# Side-chain changes in a minibinder for hypoxanthine phosphoribosyltransferase

The target was hypoxanthine phosphoribosyltransferase from the Terrabacteria group.

Target sequence: MLEKDIKKVLISEEEIQSKTIELGKILADEYKDKNPLLLGILRGSVPFLAELVKRMDIQLEMDFMTVSSYHGGTESSGEVKLLLDVATPVTGREIIIVEDIIDTGRTLKYLKELLEHRGATVKIVTLLDKPEGRVVEIDADYTGFTIPNEFVVGFGLDFDNHYRNLPYVGVLKEEVYNK

Starting binder sequence: MTDLERFLERAKREMSEELERLIEADPEEAEMQQFNIATEKLEEYLEELDERIRRRGREADSQDDLDVARLIAELFEFVDEEFERQAREWRRRQ

The predicted pose of the binder on its target:
């Protein structure tokens, strides 16, 4: 059972649902009549994006991007490479980047600057925020939960591509990720 | 048949085949891989959608977005239901 690897449930399924309802109302009010593009970052953002759009009772569009943290040829730390770009032009658009977690902030800073350079107005909503993990200056405009410096999985978040399907956010036992 | 329907028919078949292989090897691993199986198909669709948009010479429109939203719901619902069905059958054979 997947639960054997979980030290504790940090954020329950019910807490995620309640927060997503709250965030959906806030974003719907903020973006009324703006036709925002909700932009999910694969793979971890899928559960949060799917729940969030159901709670936003306004005209909106959605799309996805995939990025890489590393390039195999450079070995440079922190480089972000675009693997799958948005399918639609973004000039003049109101974009909401939807993330599962902000930790280092590298990916989000890269994406926000890229999209703004293309002429979009960009804001960020994240389910989870770990501000102690930052290595660049970036903050979410809307945050679900600010969490301690713990190793979390579930609701899209993974370790080694496992645990993403847990319906809650759990703290992974140290012996699983430290071996 | 629409492009979405054609993709879903293929994707569901392929996901079912992958689940069967994984469950025979290790049902717990198969359970862990459901999310990845579904999102791999989402990524495949998005790549095919990008190619179609380039070929037709028109930008993506609201129907494309509705198709993606429907795809997500169908992929995740299918992979979950299919895993449960196959896992039950596997247990009966044990």
């Amino acid at each position: 059972m997947l639960e054997k690897d979980i030290k504790k449930v940090l954020i329950s399924e019910e807490e995620i649902q309640s927060k997503t309802i709250e965030l959906g109302k806030i974003l719907a009010d903020e973006y009324k009549d703006k036709n925002p593009l909700l932009l999910g970052i694969l793979r971890g953002s899928v559960p949060f994006l799917a729940e969030l759009v159901k709670r936003m009772d306004i005209q909106l569009e959605m799309d996805f991007m995939t990025v890489s943290s590393y390039h195999g040829g450079t070995e440079s730390s922190g480089e972000v490479k675009l693997l799958l770009d948005v399918a639609t032009p973004v000039t003049g658009r109101e974009i909401i980047i939807v993330e599962d977690i902000i930790d280092t902030g590298r990916t989000l800073k890269y994406l926000k600057e890229l999209l703004e350079h293309r002429g979009a107005t960009v804001k960020i909503v994240t389910l989870l925020d770990k501000p102690e993990g930052r290595v660049v200056e970036i903050d979410a405009d809307y945050t679900g939960f600010t969490i301690p410096n713990e190793f979390v999985v579930g609701f899209g978040l993974d370790f080694d591509n496992h645990y993403r399907n847990l319906p809650y956010v759990g703290v992974l036992k140290e012996e699983v990720y430290n071996k | 048949m629409t492009d979405l329907e054609r993709f879903l028919e293929r994707a569901k078949r392929e996901m079912s085949e992958e689940l069967e292989r994984l469950i025979e090897a290790d049902p717990e691993e198969a359970e862990m891989q459901q999310f990845n199986i579904a999102t791999e198909k989402l990524e495949e669709y998005l790549e095919e959608l990008d190619e179609r948009i380039r070929r037709r010479g028109r930008e993506a429109d609201s129907q494309d977005d509705l198709d993606v939203a429907r795809l997500i719901a169908e992929l995740f619902e299918f992979v979950d239901e299919e895993f449960e069905r196959q896992a039950r059958e596997w247990r009966r054979r044990q």

All structures and binding outcomes described here were computed rather than measured.

## Round 1: L46Y/I53M/F76Q

For the binder changes L46Y/I53M/F76Q, the model expected binding to fall. In the starting design, which remained the baseline, L46 on helix 2 rested against target F64 and L84, I53 grazed target A87, and F76 on helix 3 met target V46. The variant could not be placed reliably, and no single change could be blamed.

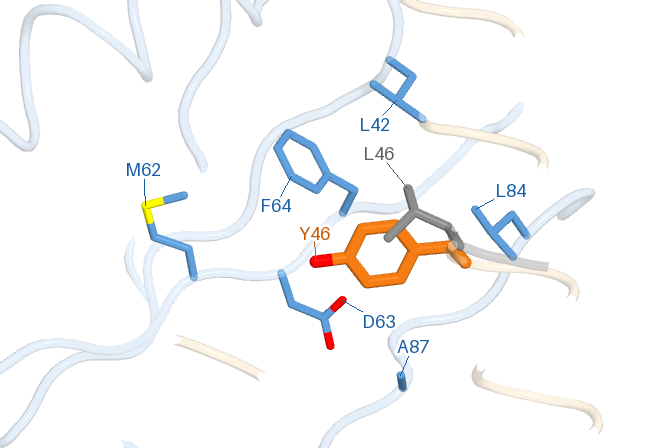
L46Y, with the old side chain in gray, the new in orange, and target residues including F64 and L84 in blue. The close-ups each come from a single predicted structure, whose polar contacts are dashed; the text follows the consensus of the predictions, so the two can differ.

## Round 2: D65T

D65T was a likely setback for predicted binding and was dropped. Binder D65, on helix 3, lay against the similarly charged target E61. Removing that repulsion might have helped, yet the variant had no dependable binding position, a result the old contacts did not explain.

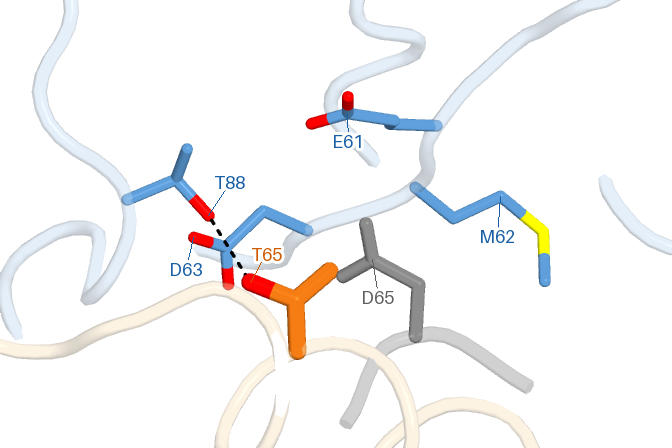
D65T beside target E61, M62 and D63.

## Round 3: D50R

The prediction was that D50R greatly strengthened binding, and it entered the baseline. On helix 2, D50 had only brushed target A87. Arginine formed a salt bridge with target D63, hydrogen-bonded to the backbone of target F64 and D85, and lay against target L84 and A87. Its reach and positive charge apparently suited this acidic patch, outweighing a lost contact between binder E43 and target L42.

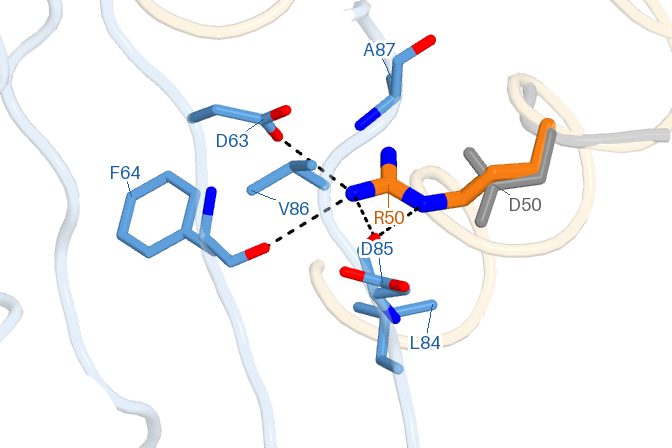
D50R among target D63, F64, L84, D85 and A87.

## Round 4: E29R/I53M/E59R

E29R/I53M/E59R seemed to diminish modelled affinity sharply and was discarded. Binder E29 had hydrogen-bonded to target H162, I53 had skimmed target A87, and the loop residue E59 had touched target P89. No credible complex emerged, so the effects of the two charge reversals and the methionine remained unclear.

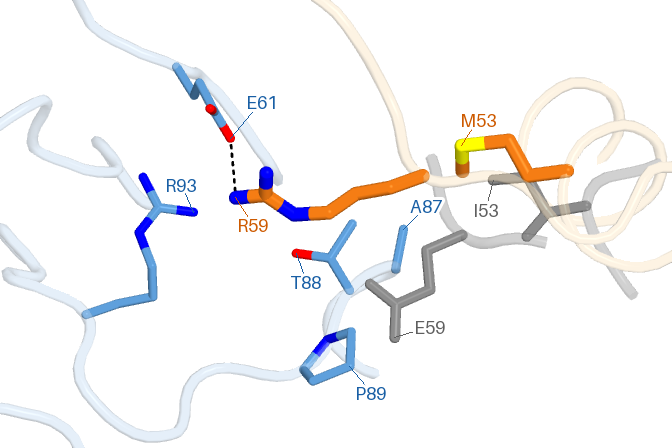
E59R and I53M near target A87, P89 and R93.

## Round 5: E31Q/F35L/E43I

The computed verdict on E31Q/F35L/E43I was a large setback, so the baseline stood. Binder F35 had nestled among target R43, P47, G156, R164 and N165. On the same helix, E31 had contacted target L2 and N165, and E43 had paired with target R43. Losing the ring or the salt bridge may have mattered, but the variant's placement was too uncertain to tell.

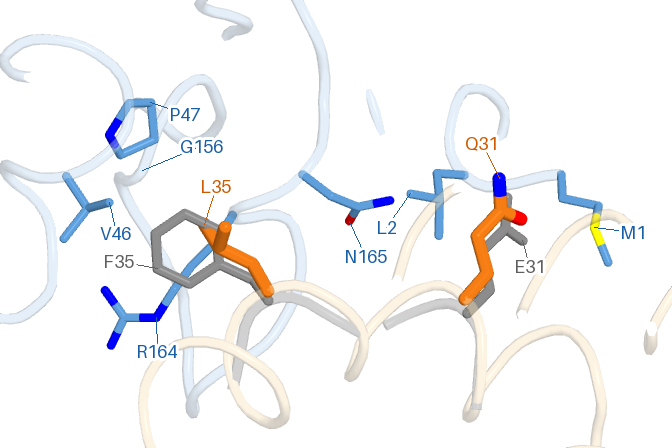
F35L and E31Q with target L2, P47, R164 and N165.

## Round 6: V68L

For V68L, the model expected binding to rise substantially, and the change was kept. On helix 3, valine had reached only target F64, whereas leucine also reached target M62. Binder L42 gained contact with target F64, while binder E59 left target P89. The longer side chain probably covered this hydrophobic strand surface more fully.

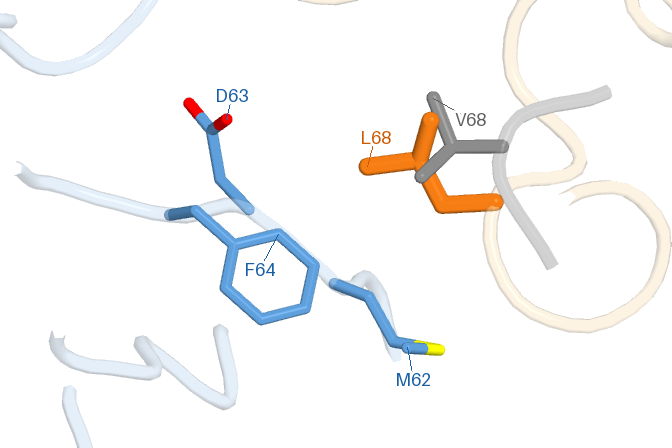
V68L beside target M62, D63 and F64.

## Round 7: E47R

E47R was likely a wash for predicted binding and was not retained. Both side chains leaned from helix 2 onto target L84, a contact presumably indifferent to charge. The salt bridge between binder E43 and target R43 disappeared without evident net cost.

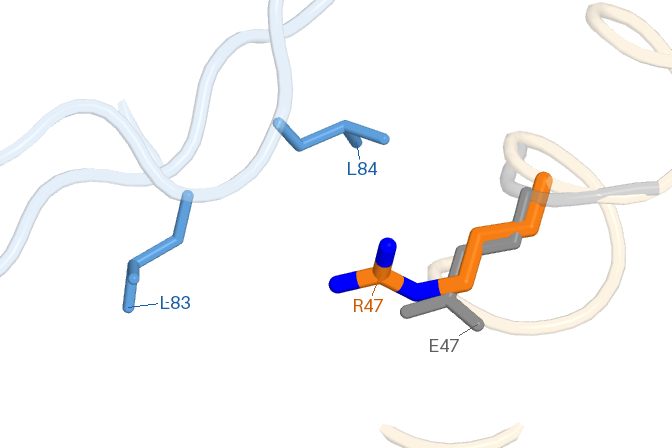
E47R near target L83 and L84.

## Round 8: E40F

The prediction was that E40F left binding about unchanged, and the baseline kept its glutamate. Phenylalanine replaced a salt bridge to target R43 with a glancing contact, and binder T39 lost a hydrogen bond to the same arginine. Those two links therefore appeared dispensable here.

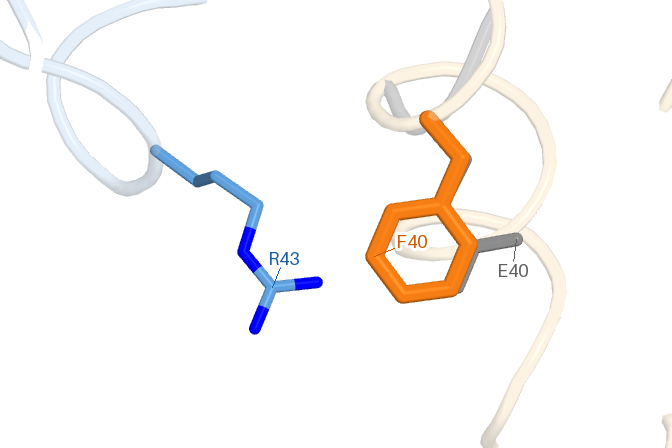
E40F beside target R43.

## Round 9: E43K

E43K seemed to reduce computed affinity severely and was rejected. Glutamate had touched target L42 and formed a salt bridge with target R43. Lysine instead paired with target D63 and lay against target F64, with the binder docked differently. The charge reversal may have drawn helix 2 into a poorer arrangement despite the new salt bridge.

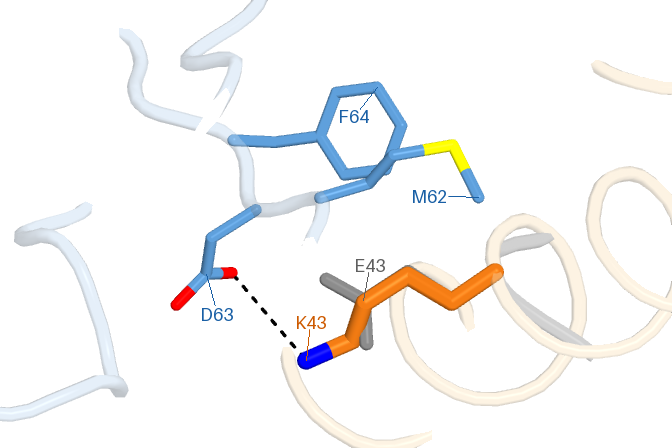
E43K with target M62, D63 and F64, the old binder superimposed on the new pose.

## Round 10: I53L

In summary, I53L was a predicted setback, and isoleucine stayed. This helix 2 residue had grazed target A87 and T88, while leucine grazed only the former. Such marginal contacts offered little explanation for the decline.

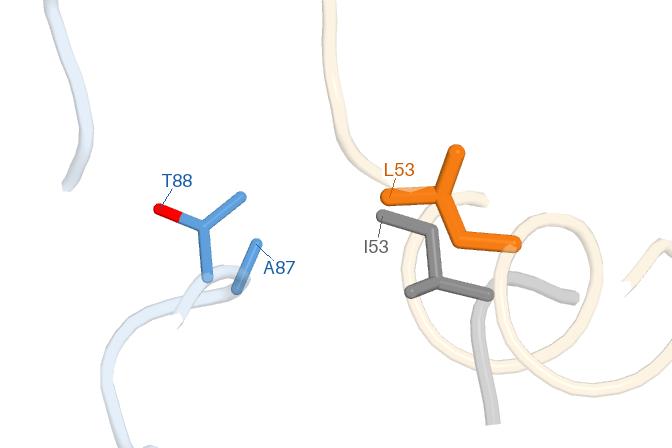
I53L near target A87 and T88.

## Round 11: D65T/A69I/A87L

For D65T/A69I/A87L, the model expected binding to rise, and all three helix 3 changes joined the baseline. Binder D65 by then had no stable contact, whereas T65 sat against target E61 and M62 and hydrogen-bonded to the latter's backbone. Binder A69 had scarcely reached target M62, but I69 engaged both it and target V53. Binder L87 brushed target M1, where alanine had had no steady partner. Elsewhere, binder E59 gained target T88, and binder L68 lost target F64.

Better coverage around target M62 plausibly helped, though no change could be credited individually. D65T alone had fared poorly in round 2, so its effect either depended on its neighbours or was outweighed by them.

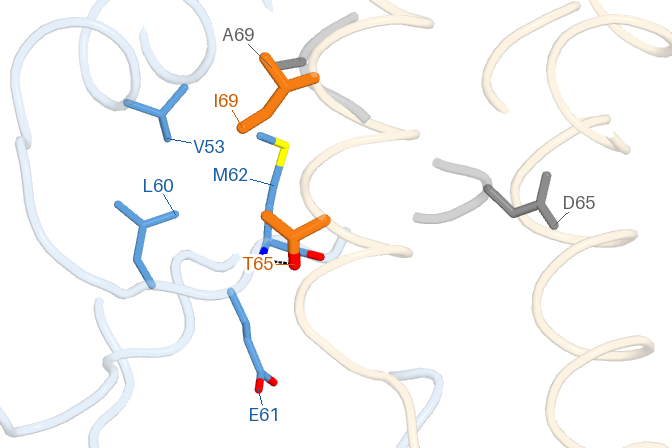
D65T and A69I with target V53, E61 and M62, the old binder superimposed on the new pose.

## Round 12: R50K

R50K was likely a major setback for modelled binding, and arginine was retained. With lysine, the binder found no trustworthy position. Positive charge alone was apparently insufficient: arginine's longer side chain and branched head could engage target D63 and the backbone of target F64 and D85 together, a difficult task for a single amino group.

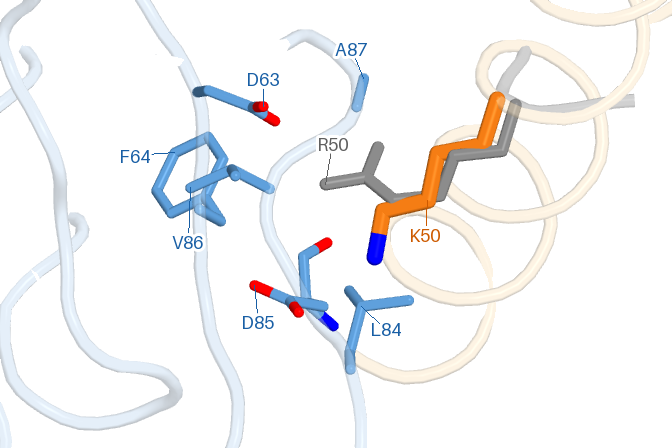
R50K with target D63, F64 and D85, the variant superimposed on the earlier pose.

## Round 13: L46F

The prediction was that L46F greatly weakened binding, so it was set aside. Phenylalanine kept leucine's contacts with target F64 and L84 and added target D63 and A87. However, binder R50, one helical turn away, lost its hydrogen bond to the target F64 backbone. The ring may have crowded the arginine, a reading compatible with the earlier decline of the variant containing L46Y.

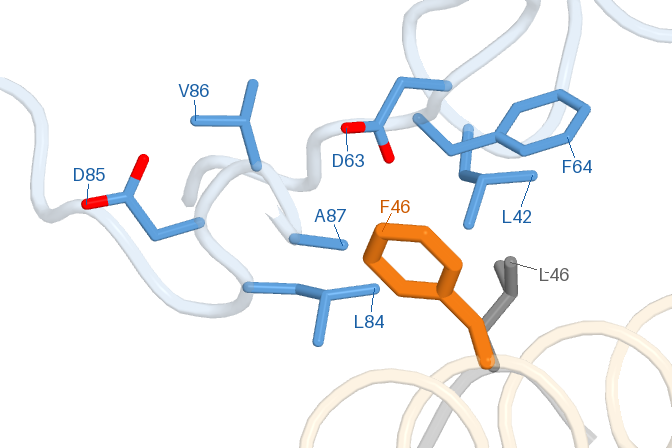
L46F among target D63, F64, L84 and A87.

## Round 14: V79I

V79I seemed to leave predicted affinity intact and was not adopted. Neither residue at this helix 3 position made lasting contact with the target, so the extra carbon presumably had nothing to engage.

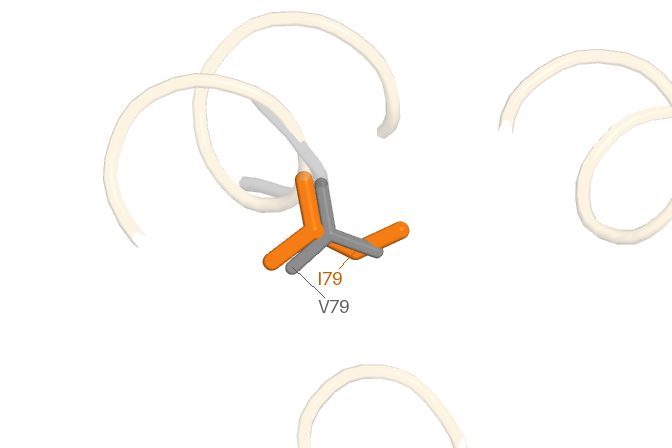
V79I, with no target residue close enough to be drawn.

## Round 15: E31Q

The computed verdict on E31Q was neutral, leaving the baseline in place. Both residues touched target M1 and L2 and made a backbone hydrogen bond to target N165. None of these interactions appeared to require a negative charge.

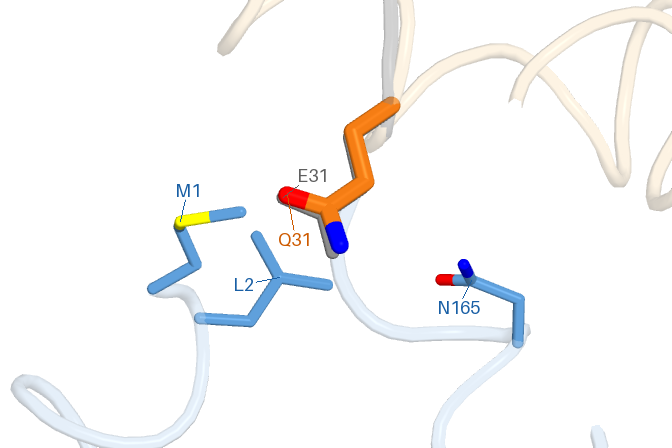
E31Q beside target M1, L2 and N165.

## Round 16: F35D/R50Y/E59N

For F35D/R50Y/E59N, the model expected binding to fall steeply, and the changes were discarded. They put a small acid in place of the ring beside target P47, removed the arginine paired with target D63, and shortened the loop side chain touching target T88. Either of the first two could plausibly have disrupted the interface, but no reliable complex was obtained.

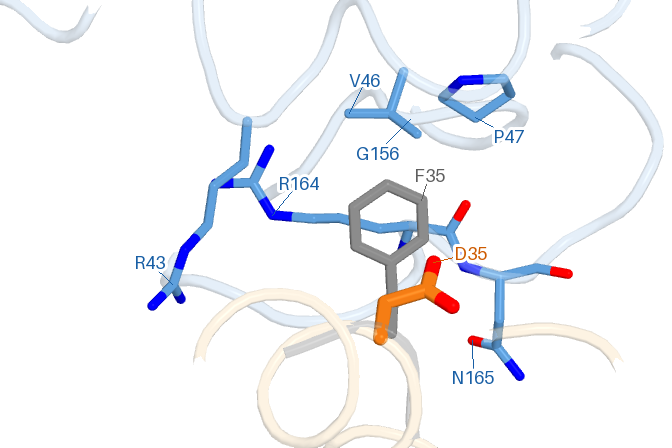
F35D with target R43, P47, R164 and N165, the variant superimposed on the earlier pose.

## The final design and what the predictions favored

The best design was the round 11 baseline, carrying D50R/D65T/V68L/A69I/A87L. Its interface was modelled with confidence, and its predicted binding was far better than that of the starting design.

Final binder sequence: MTDLERFLERAKREMSEELERLIEADPEEAEMQQFNIATEKLEEYLEELRERIRRRGREADSQDTLDLIRLIAELFEFVDEEFERQLREWRRRQ

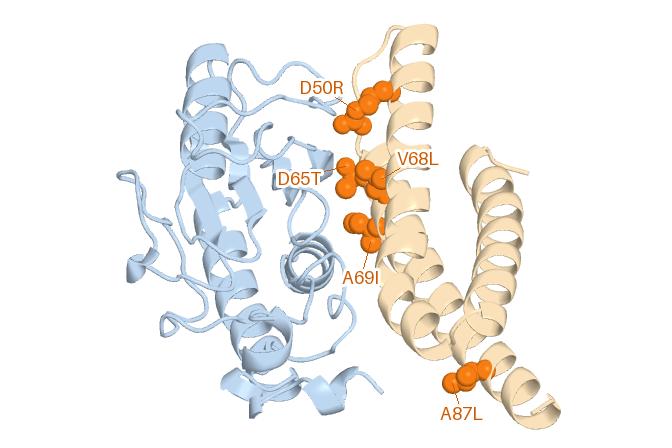
The final complex, with the target in pale blue, the binder in pale orange and the changed side chains as orange spheres.

The predictions favored arginine at binder position 50, joining target D63 and the nearby backbone, and leucine at binder position 68 against target M62. Binder T65 and I69, favored as part of a group, extended that patch, while binder L42, L46 and I72 covered target F64 with aliphatic side chains. At a second patch, the best designs retained aromatic F35 against target P47 and the surrounding loops, with polar binder residues N36, T39, E40 and E43 around target R43, although F35 was never changed alone.

The predictions disfavored lysine at binder positions 43 and 50, an aromatic ring at 46 and leucine at 53, while tolerating the single changes tried at 31, 40, 47 and 79. Overall, they favored added hydrophobic bulk around target M62, but not where it disturbed the hydrogen bonds of binder R50.